Designing a minibinder against strictosidine synthase

A phenylalanine in a loop is a landmark of this site on strictosidine synthase from Pseudomonadota, where greasy strand residues meet polar helices and loops.

Target sequence: MNKNTITKLAVLLLGFALNMNSQAETVSVMPVQTAVPVEKNLSSSVLLWVRADKPRQDSMQRWQGPHAQIIAANTDLKEYRQIHFAEHNTGLWQAIDGVETHIPTERKIDGVADVTLKGHFSVQGEKQSQLAQADEVNLFKRTILYAAAPENSKWYRVANRDDVVNARSMVFIRKRPNISEREFQQFINQELAPSLANMGQLKELRSAAYNPWQQSQWNSPNVAHDNAPEVQFHGALILGFADRQAMSVFFQSDELKQLSKRIAVFSSAIHAYDVEKTLVFIDNGRQVNP

Starting binder, 79 residues: MSFFLGYMNKPTRKFVRKLMKVLKKRGLDAFQLFFIYNYYAQNENDPKKWTDEDIKELVEVYMNSTKEEFEEYLRRKKK

Predicted complex (target, then binder):
Amino acid sequence: MNKNTITKLAVLLLGFALNMNSQAETVSVMPVQTAVPVEKNLSSSVLLWVRADKPRQDSMQRWQGPHAQIIAANTDLKEYRQIHFAEHNTGLWQAIDGVETHIPTERKIDGVADVTLKGHFSVQGEKQSQLAQADEVNLFKRTILYAAAPENSKWYRVANRDDVVNARSMVFIRKRPNISEREFQQFINQELAPSLANMGQLKELRSAAYNPWQQSQWNSPNVAHDNAPEVQFHGALILGFADRQAMSVFFQSDELKQLSKRIAVFSSAIHAYDVEKTLVFIDNGRQVNP
Amino acid sequence: MSFFLGYMNKPTRKFVRKLMKVLKKRGLDAFQLFFIYNYYAQNENDPKKWTDEDIKELVEVYMNSTKEEFEEYLRRKKK
């Protein structure tokens, strides 16, 4: 196991440049590995369900408003974005024999807080996190935090600098019981995400092979955290597209059908959510207006 | 790491704060904390049973072990 702060970027540099001293005046044009992730991240997904005893829109408005401002004030965050799922989500992933692709209505997620840390600790950041957690009773009935070790949370370079993401899907994957955590991590990190990156259709690709979720580790006191094994997730993808037409073509594609055969070996469920909007409150360590 | 603390129960927060303190003294940061915690959390552990000496040992083993040796240590150590 590698401590991992530098390795993937260093491999890219070493493979093609080695500071060019011994290969000095000749710039070698090496093929770029399309599956190489750009960076490892201290990222988490907070899955959230709004309160059932008030209109959904009231809770979603509080989430993007005053609740978001509590978190946006946290100076320990590198990125904070809210992924607002469409109210009606039945599952975008094409049918796969033996895999649950339909999203069960009773557990349908309303949104995700997509949070990336700067990698340091502060009293201010801890206070803002406690205030945000305390505010959750005002808008949520349930939250579930998933995190991944840095080597299992990967952002892929799939877009040019000026590309814009105008449609997004967030995908949750449940591993089959007979697949080990290690086998599933290998599938996500070495096969699934690299294959998606190589399809050439995406403008954003982030993957996570989540740590096994355990009640005793991630349970906060104020809202429900019920997460029985049969509803847990073990991996996630964030898929960005130039527009909704590109997203539709992707989910209908023959390439995805072929990849789905491999997904079926490792997964008992794959739930692809349609994203209504994504709001960014912290970008590259700076508070911004969404 | 502060964001994650808000979602942990009290015994786990105490454990993580002690682990952070030991890591900082060794010049290590949140990447190492999150890595170590990930492997700690894969086993059934009671954070109340981990003494200050256990946490110092955990960091020492992390620093001096391969991934496989560290995983084996945690399997033997749990609780």

That phenylalanine, target F121, meets the binder's second and third helices, while the first helix lies against target V46, L117, L145 and W218. All structures and binding outcomes here come from computation, not measurement. Each mutant is built on, and compared with, the best design so far, called the template.

1. Problem: Is the F4→Y + F35→Y mutant predicted to bind less well than the starting design? Solution: No, far better, and it becomes the template. In helix 1, binder F4 rests against target S44, L117, L145, A147 and W218. Tyrosine keeps only S44 and L117, but hydrogen-bonds to the serine's side chain and backbone. In helix 3, position 35 goes from grazing target P150 and E151 to packing against E151. Neither swap can claim the gain alone.

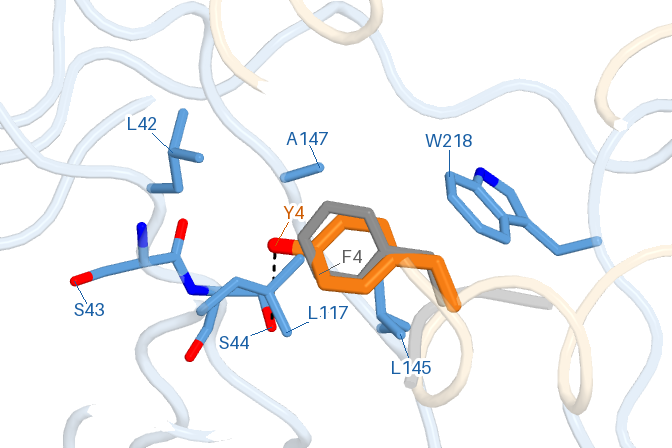
Binder F4→Y, old side chain gray and new orange, with target residues including S44, L117 and W218 in blue. Dashes in these pictures mark polar contacts in a single prediction; a bond that most other predictions lack is treated as absent in the text.

2. Problem: Does Y4→L + F34→W sacrifice predicted binding strength? Solution: Yes, strength is sacrificed. Binder L4 touches target L117 and L145 but has no hydroxyl for S44. In helix 3, W34 keeps target L42 and P150, trades L117 for A147 and A148, and hydrogen-bonds to the A148 backbone. The lost serine bonds may matter, though either swap could be responsible.

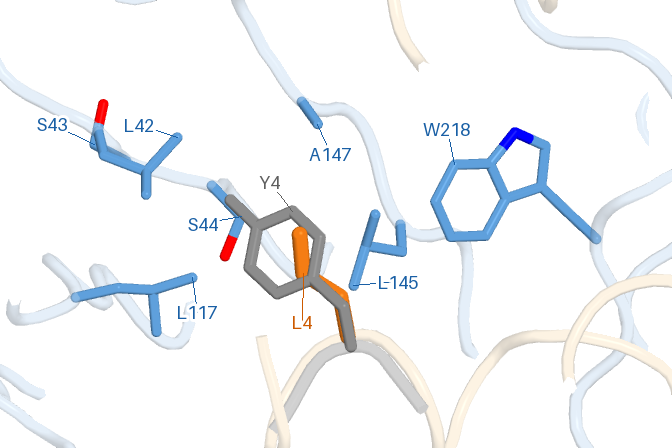
Binder Y4→L beside target S44, L117 and L145.

3. Problem: Is the D29→I mutant a stronger or weaker binder than the template? Solution: Far weaker, by prediction. Binder D29, in the loop before helix 3, lies against target G119. The mutant cannot be placed reliably, so contacts offer no explanation. Aspartate often stabilizes the start of a helix, which may be its role here.

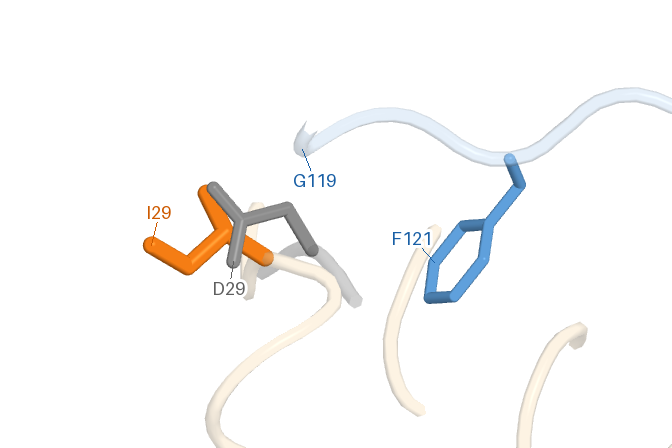
Binder D29→I, laid onto the template's pose, near target G119 and F121.

4. Problem: Is the D29→H + F31→W mutant expected to bind less well than the template? Solution: Yes, much less well. Binder H29 makes no lasting contact, and position 31 in helix 3 keeps target L42 but loses G119 and P150. The binder shifts, and its Y4 loses the bond to the target S44 backbone. Added bulk at either position may be to blame.

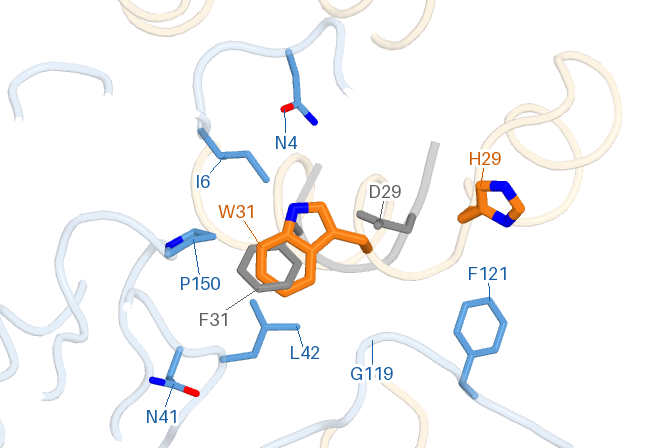
Binder D29→H + F31→W with target L42, G119, F121 and P150.

5. Problem: Does Y35→N sacrifice binding strength? Solution: Yes, computed strength drops sharply. Binder Y35 leans on target E151, whereas the shorter asparagine only brushes A149, P150 and E151. Binder Y4 also loses its bond to the target S44 backbone. A ring's reach and surface seem to suit this target loop.

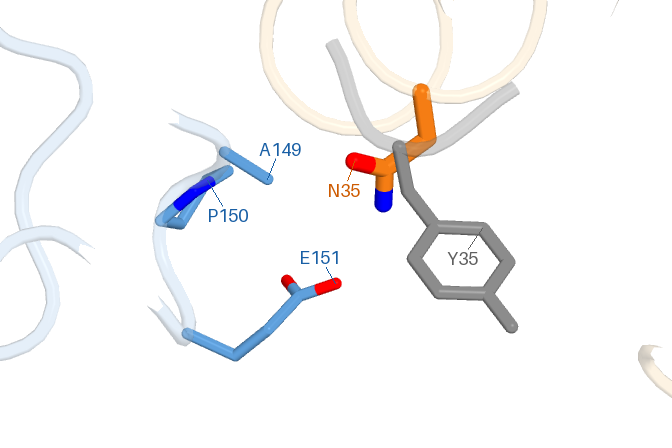
Binder Y35→N beside target A149, P150 and E151.

6. Problem: Is M20→K + F34→W predicted to give a stronger or weaker binder? Solution: Much weaker. In the template, M20 of helix 2 covers target F121, and binder F34 meets target L42, L117 and P150. No trustworthy pose emerges for the mutant, and the effects of new charge and a larger ring cannot be separated.

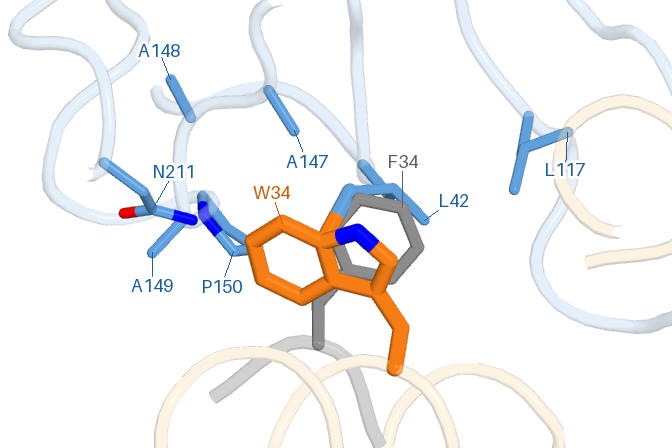
Binder F34→W among target L42, L117, A148 and P150.

7. Problem: Does the F31→I mutant bind less well than the template? Solution: No, it is predicted to bind far better, and I31 joins Y4 and Y35 in the new template. Isoleucine keeps target L42 and gives up G119 and P150. The pose moves: binder M1 gains target H120 and F121, and binder F3 reaches target L77. In exchange, binder Y4 and Y7 lose bonds to the target's S44 backbone and E136, respectively. The smaller side chain probably lets the whole binder settle more favorably.

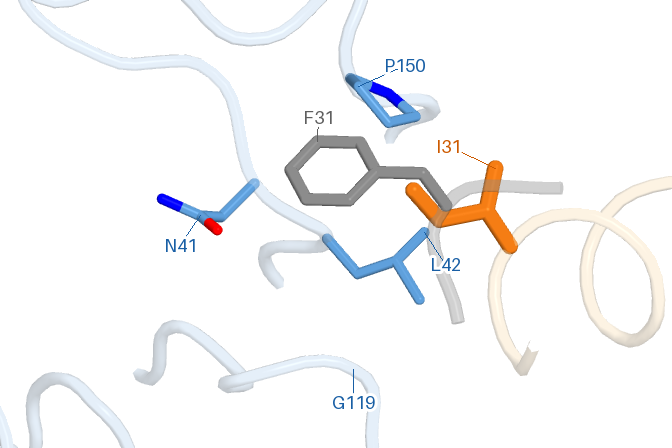
Binder F31→I with target N41, L42, G119 and P150.

8. Problem: Does F34→W alone sacrifice modelled binding strength? Solution: Yes, a great deal. Binder F34 now nestles among target L42, A147, A148, A149 and N211, and tryptophan retains only L42. The pose shifts, breaking the backbone bond between binder M1 and target H120. With its present neighbors, the larger ring apparently fits poorly.

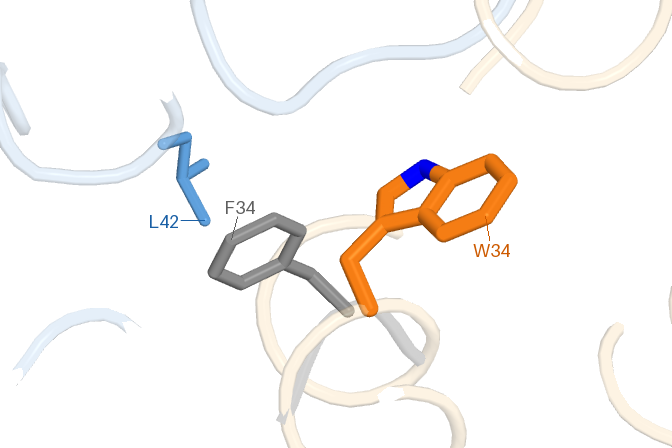
Binder F34→W beside target L42, with the template laid onto the new pose.

9. Problem: Is the M20→K + N38→Q mutant stronger or weaker than the template? Solution: Its predicted binding is far weaker. Binder K20 still touches target F121, while position 38 in helix 3 moves its hydrogen bond from target Q217 to N211. Binder M1, Y7 and M8 each lose a backbone bond. Charge in a greasy contact is a plausible cause, but this pair does not isolate it.

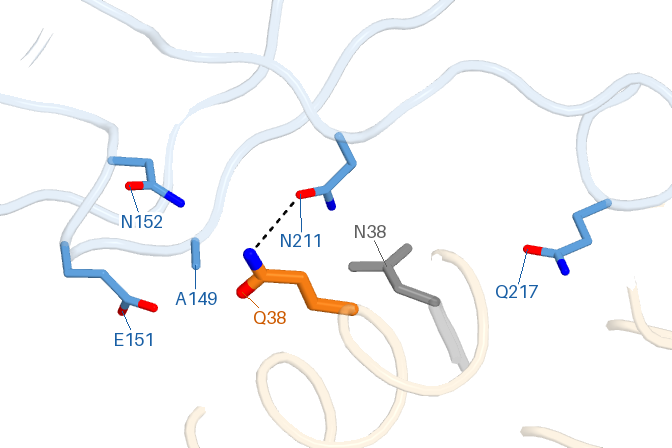
Binder N38→Q near target A149, N211 and Q217.

10. Problem: Does F34→W + N38→Q sacrifice binding strength? Solution: No, predicted strength is roughly preserved, and the template stays. Binder W34 keeps the phenylalanine's partners, and Q38 hydrogen-bonds to target N211 as well as Q217. Only Q38 distinguishes this from mutant 8, so the longer amide appears to compensate for tryptophan, perhaps by steadying helix 3.

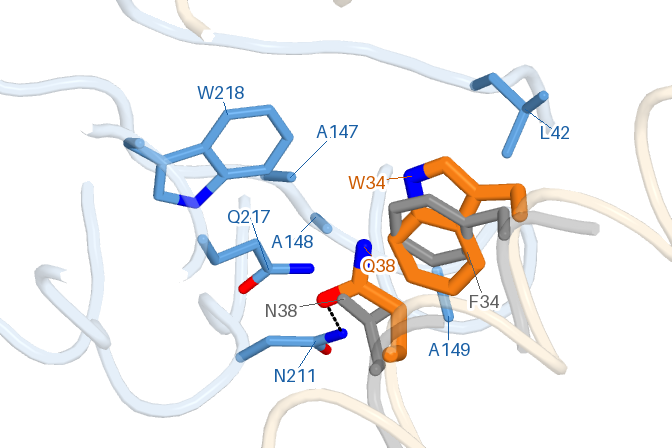
Binder F34→W + N38→Q with target L42, A148, N211 and Q217.

11. Problem: Is the M1→L mutant computed to bind less well than the template? Solution: Yes, far less well. At the binder's tip, M1 packs against target F121 while its backbone bonds to target D76 and H120. Leucine merely skims target L117, H120 and F121, and binder Y4 loses its bond to target S44. Both side chains are greasy, so methionine's flexible, unbranched shape may be what counts.

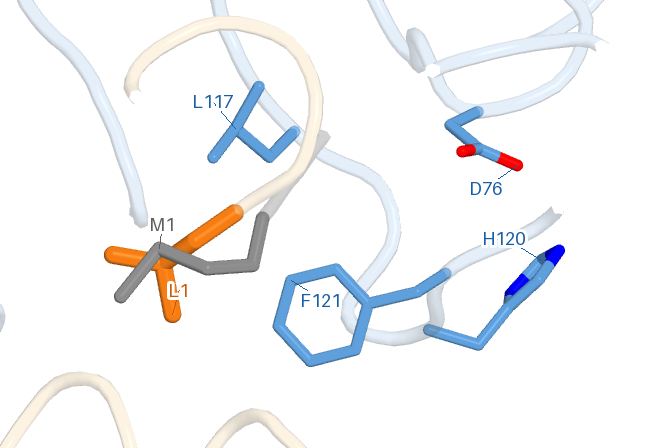
Binder M1→L near target D76, L117, H120 and F121.

12. Problem: Does M20→K alone make a stronger or weaker binder? Solution: A much weaker one, in the prediction. Binder M20 lies on target F121, but the mutant has no dependable pose to compare. This swap suffices for a large loss, presumably because burying a charge against that ring is costly.

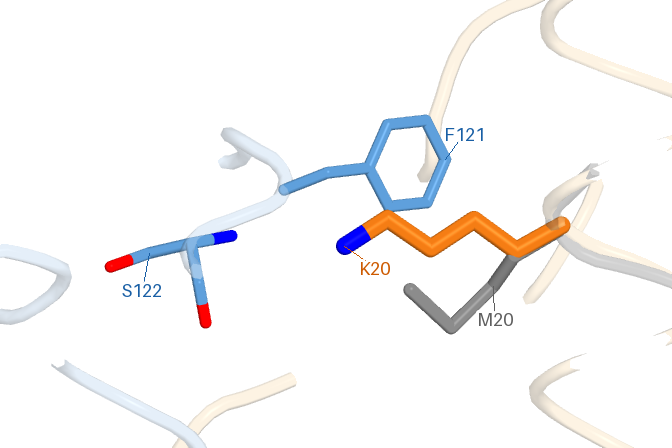
Binder M20→K, laid onto the template's pose, beside target F121 and S122.

13. Problem: Is the M1→V mutant expected to bind less well than the template? Solution: Yes, by a wide margin. Valine loses methionine's hold on target F121 and only grazes D76, L117 and H120. The binder moves, and its F3 leaves target L77 and L117. As with leucine, a shorter, branched side chain seems unable to anchor the tip.

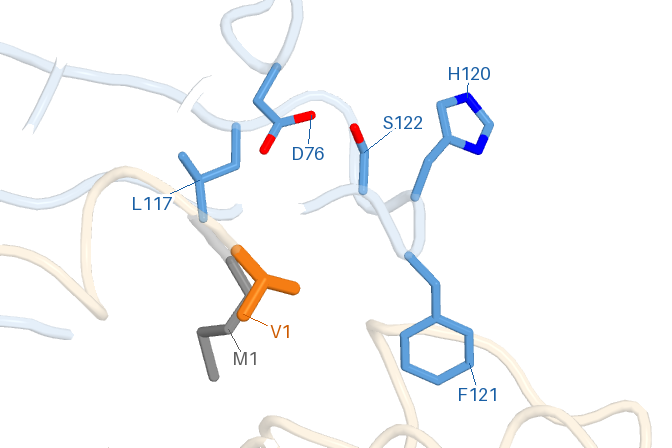
Binder M1→V with target D76, H120, F121 and S122.

14. Problem: Does Y4→L alone sacrifice predicted binding strength? Solution: Yes, heavily. Leucine keeps target L117 and L145 but loses the S44 hydrogen bond and the W218 contact. The pose shifts, and binder M1 loses its bond to target H120. This partly polar pocket appears to reward a ring that carries a hydroxyl.

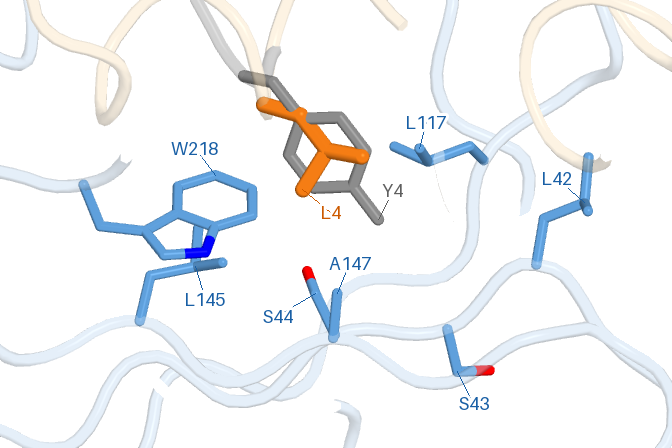
Binder Y4→L among target S44, L117, L145 and W218.

The best design is mutant 7, carrying F4→Y + F31→I + F35→Y. It is predicted to bind far better than the start, with a confidently modelled interface.

Final sequence: MSFYLGYMNKPTRKFVRKLMKVLKKRGLDAIQLFYIYNYYAQNENDPKKWTDEDIKELVEVYMNSTKEEFEEYLRRKKK

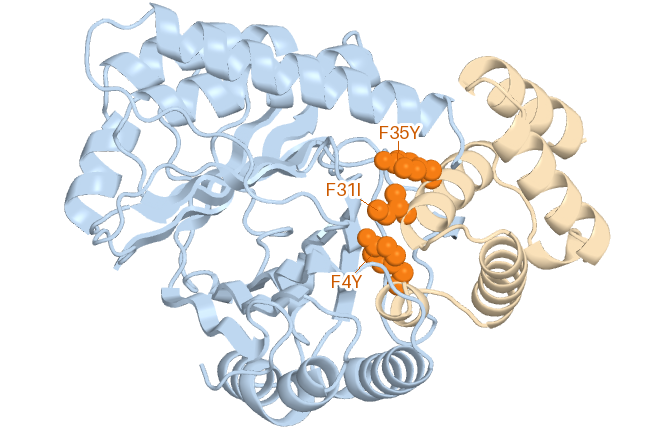
The whole final complex, target pale blue and binder pale orange, with binder Y4, I31 and Y35 as orange spheres.

What, then, does this target want? The predictions favor closely fitted greasy contacts edged with hydrogen bonds. On the binder, that means tyrosine at 4 for target S44 and its hydrophobic neighbors, and methionines at 1 and 20 for target F121. Along helix 3, they favor compact isoleucine at 31 against target L42, phenylalanine at 34 against target A147 to A149, tyrosine at 35 for target E151, and an amide at 38 for target Q217. Aspartate is best kept at binder position 29.

The predictions disfavor leucine or valine at binder position 1, leucine at 4, lysine at 20, isoleucine at 29, large rings at 31 and asparagine at 35. Tryptophan at 34 is tolerated only alongside glutamine at 38, and even then brings no predicted gain.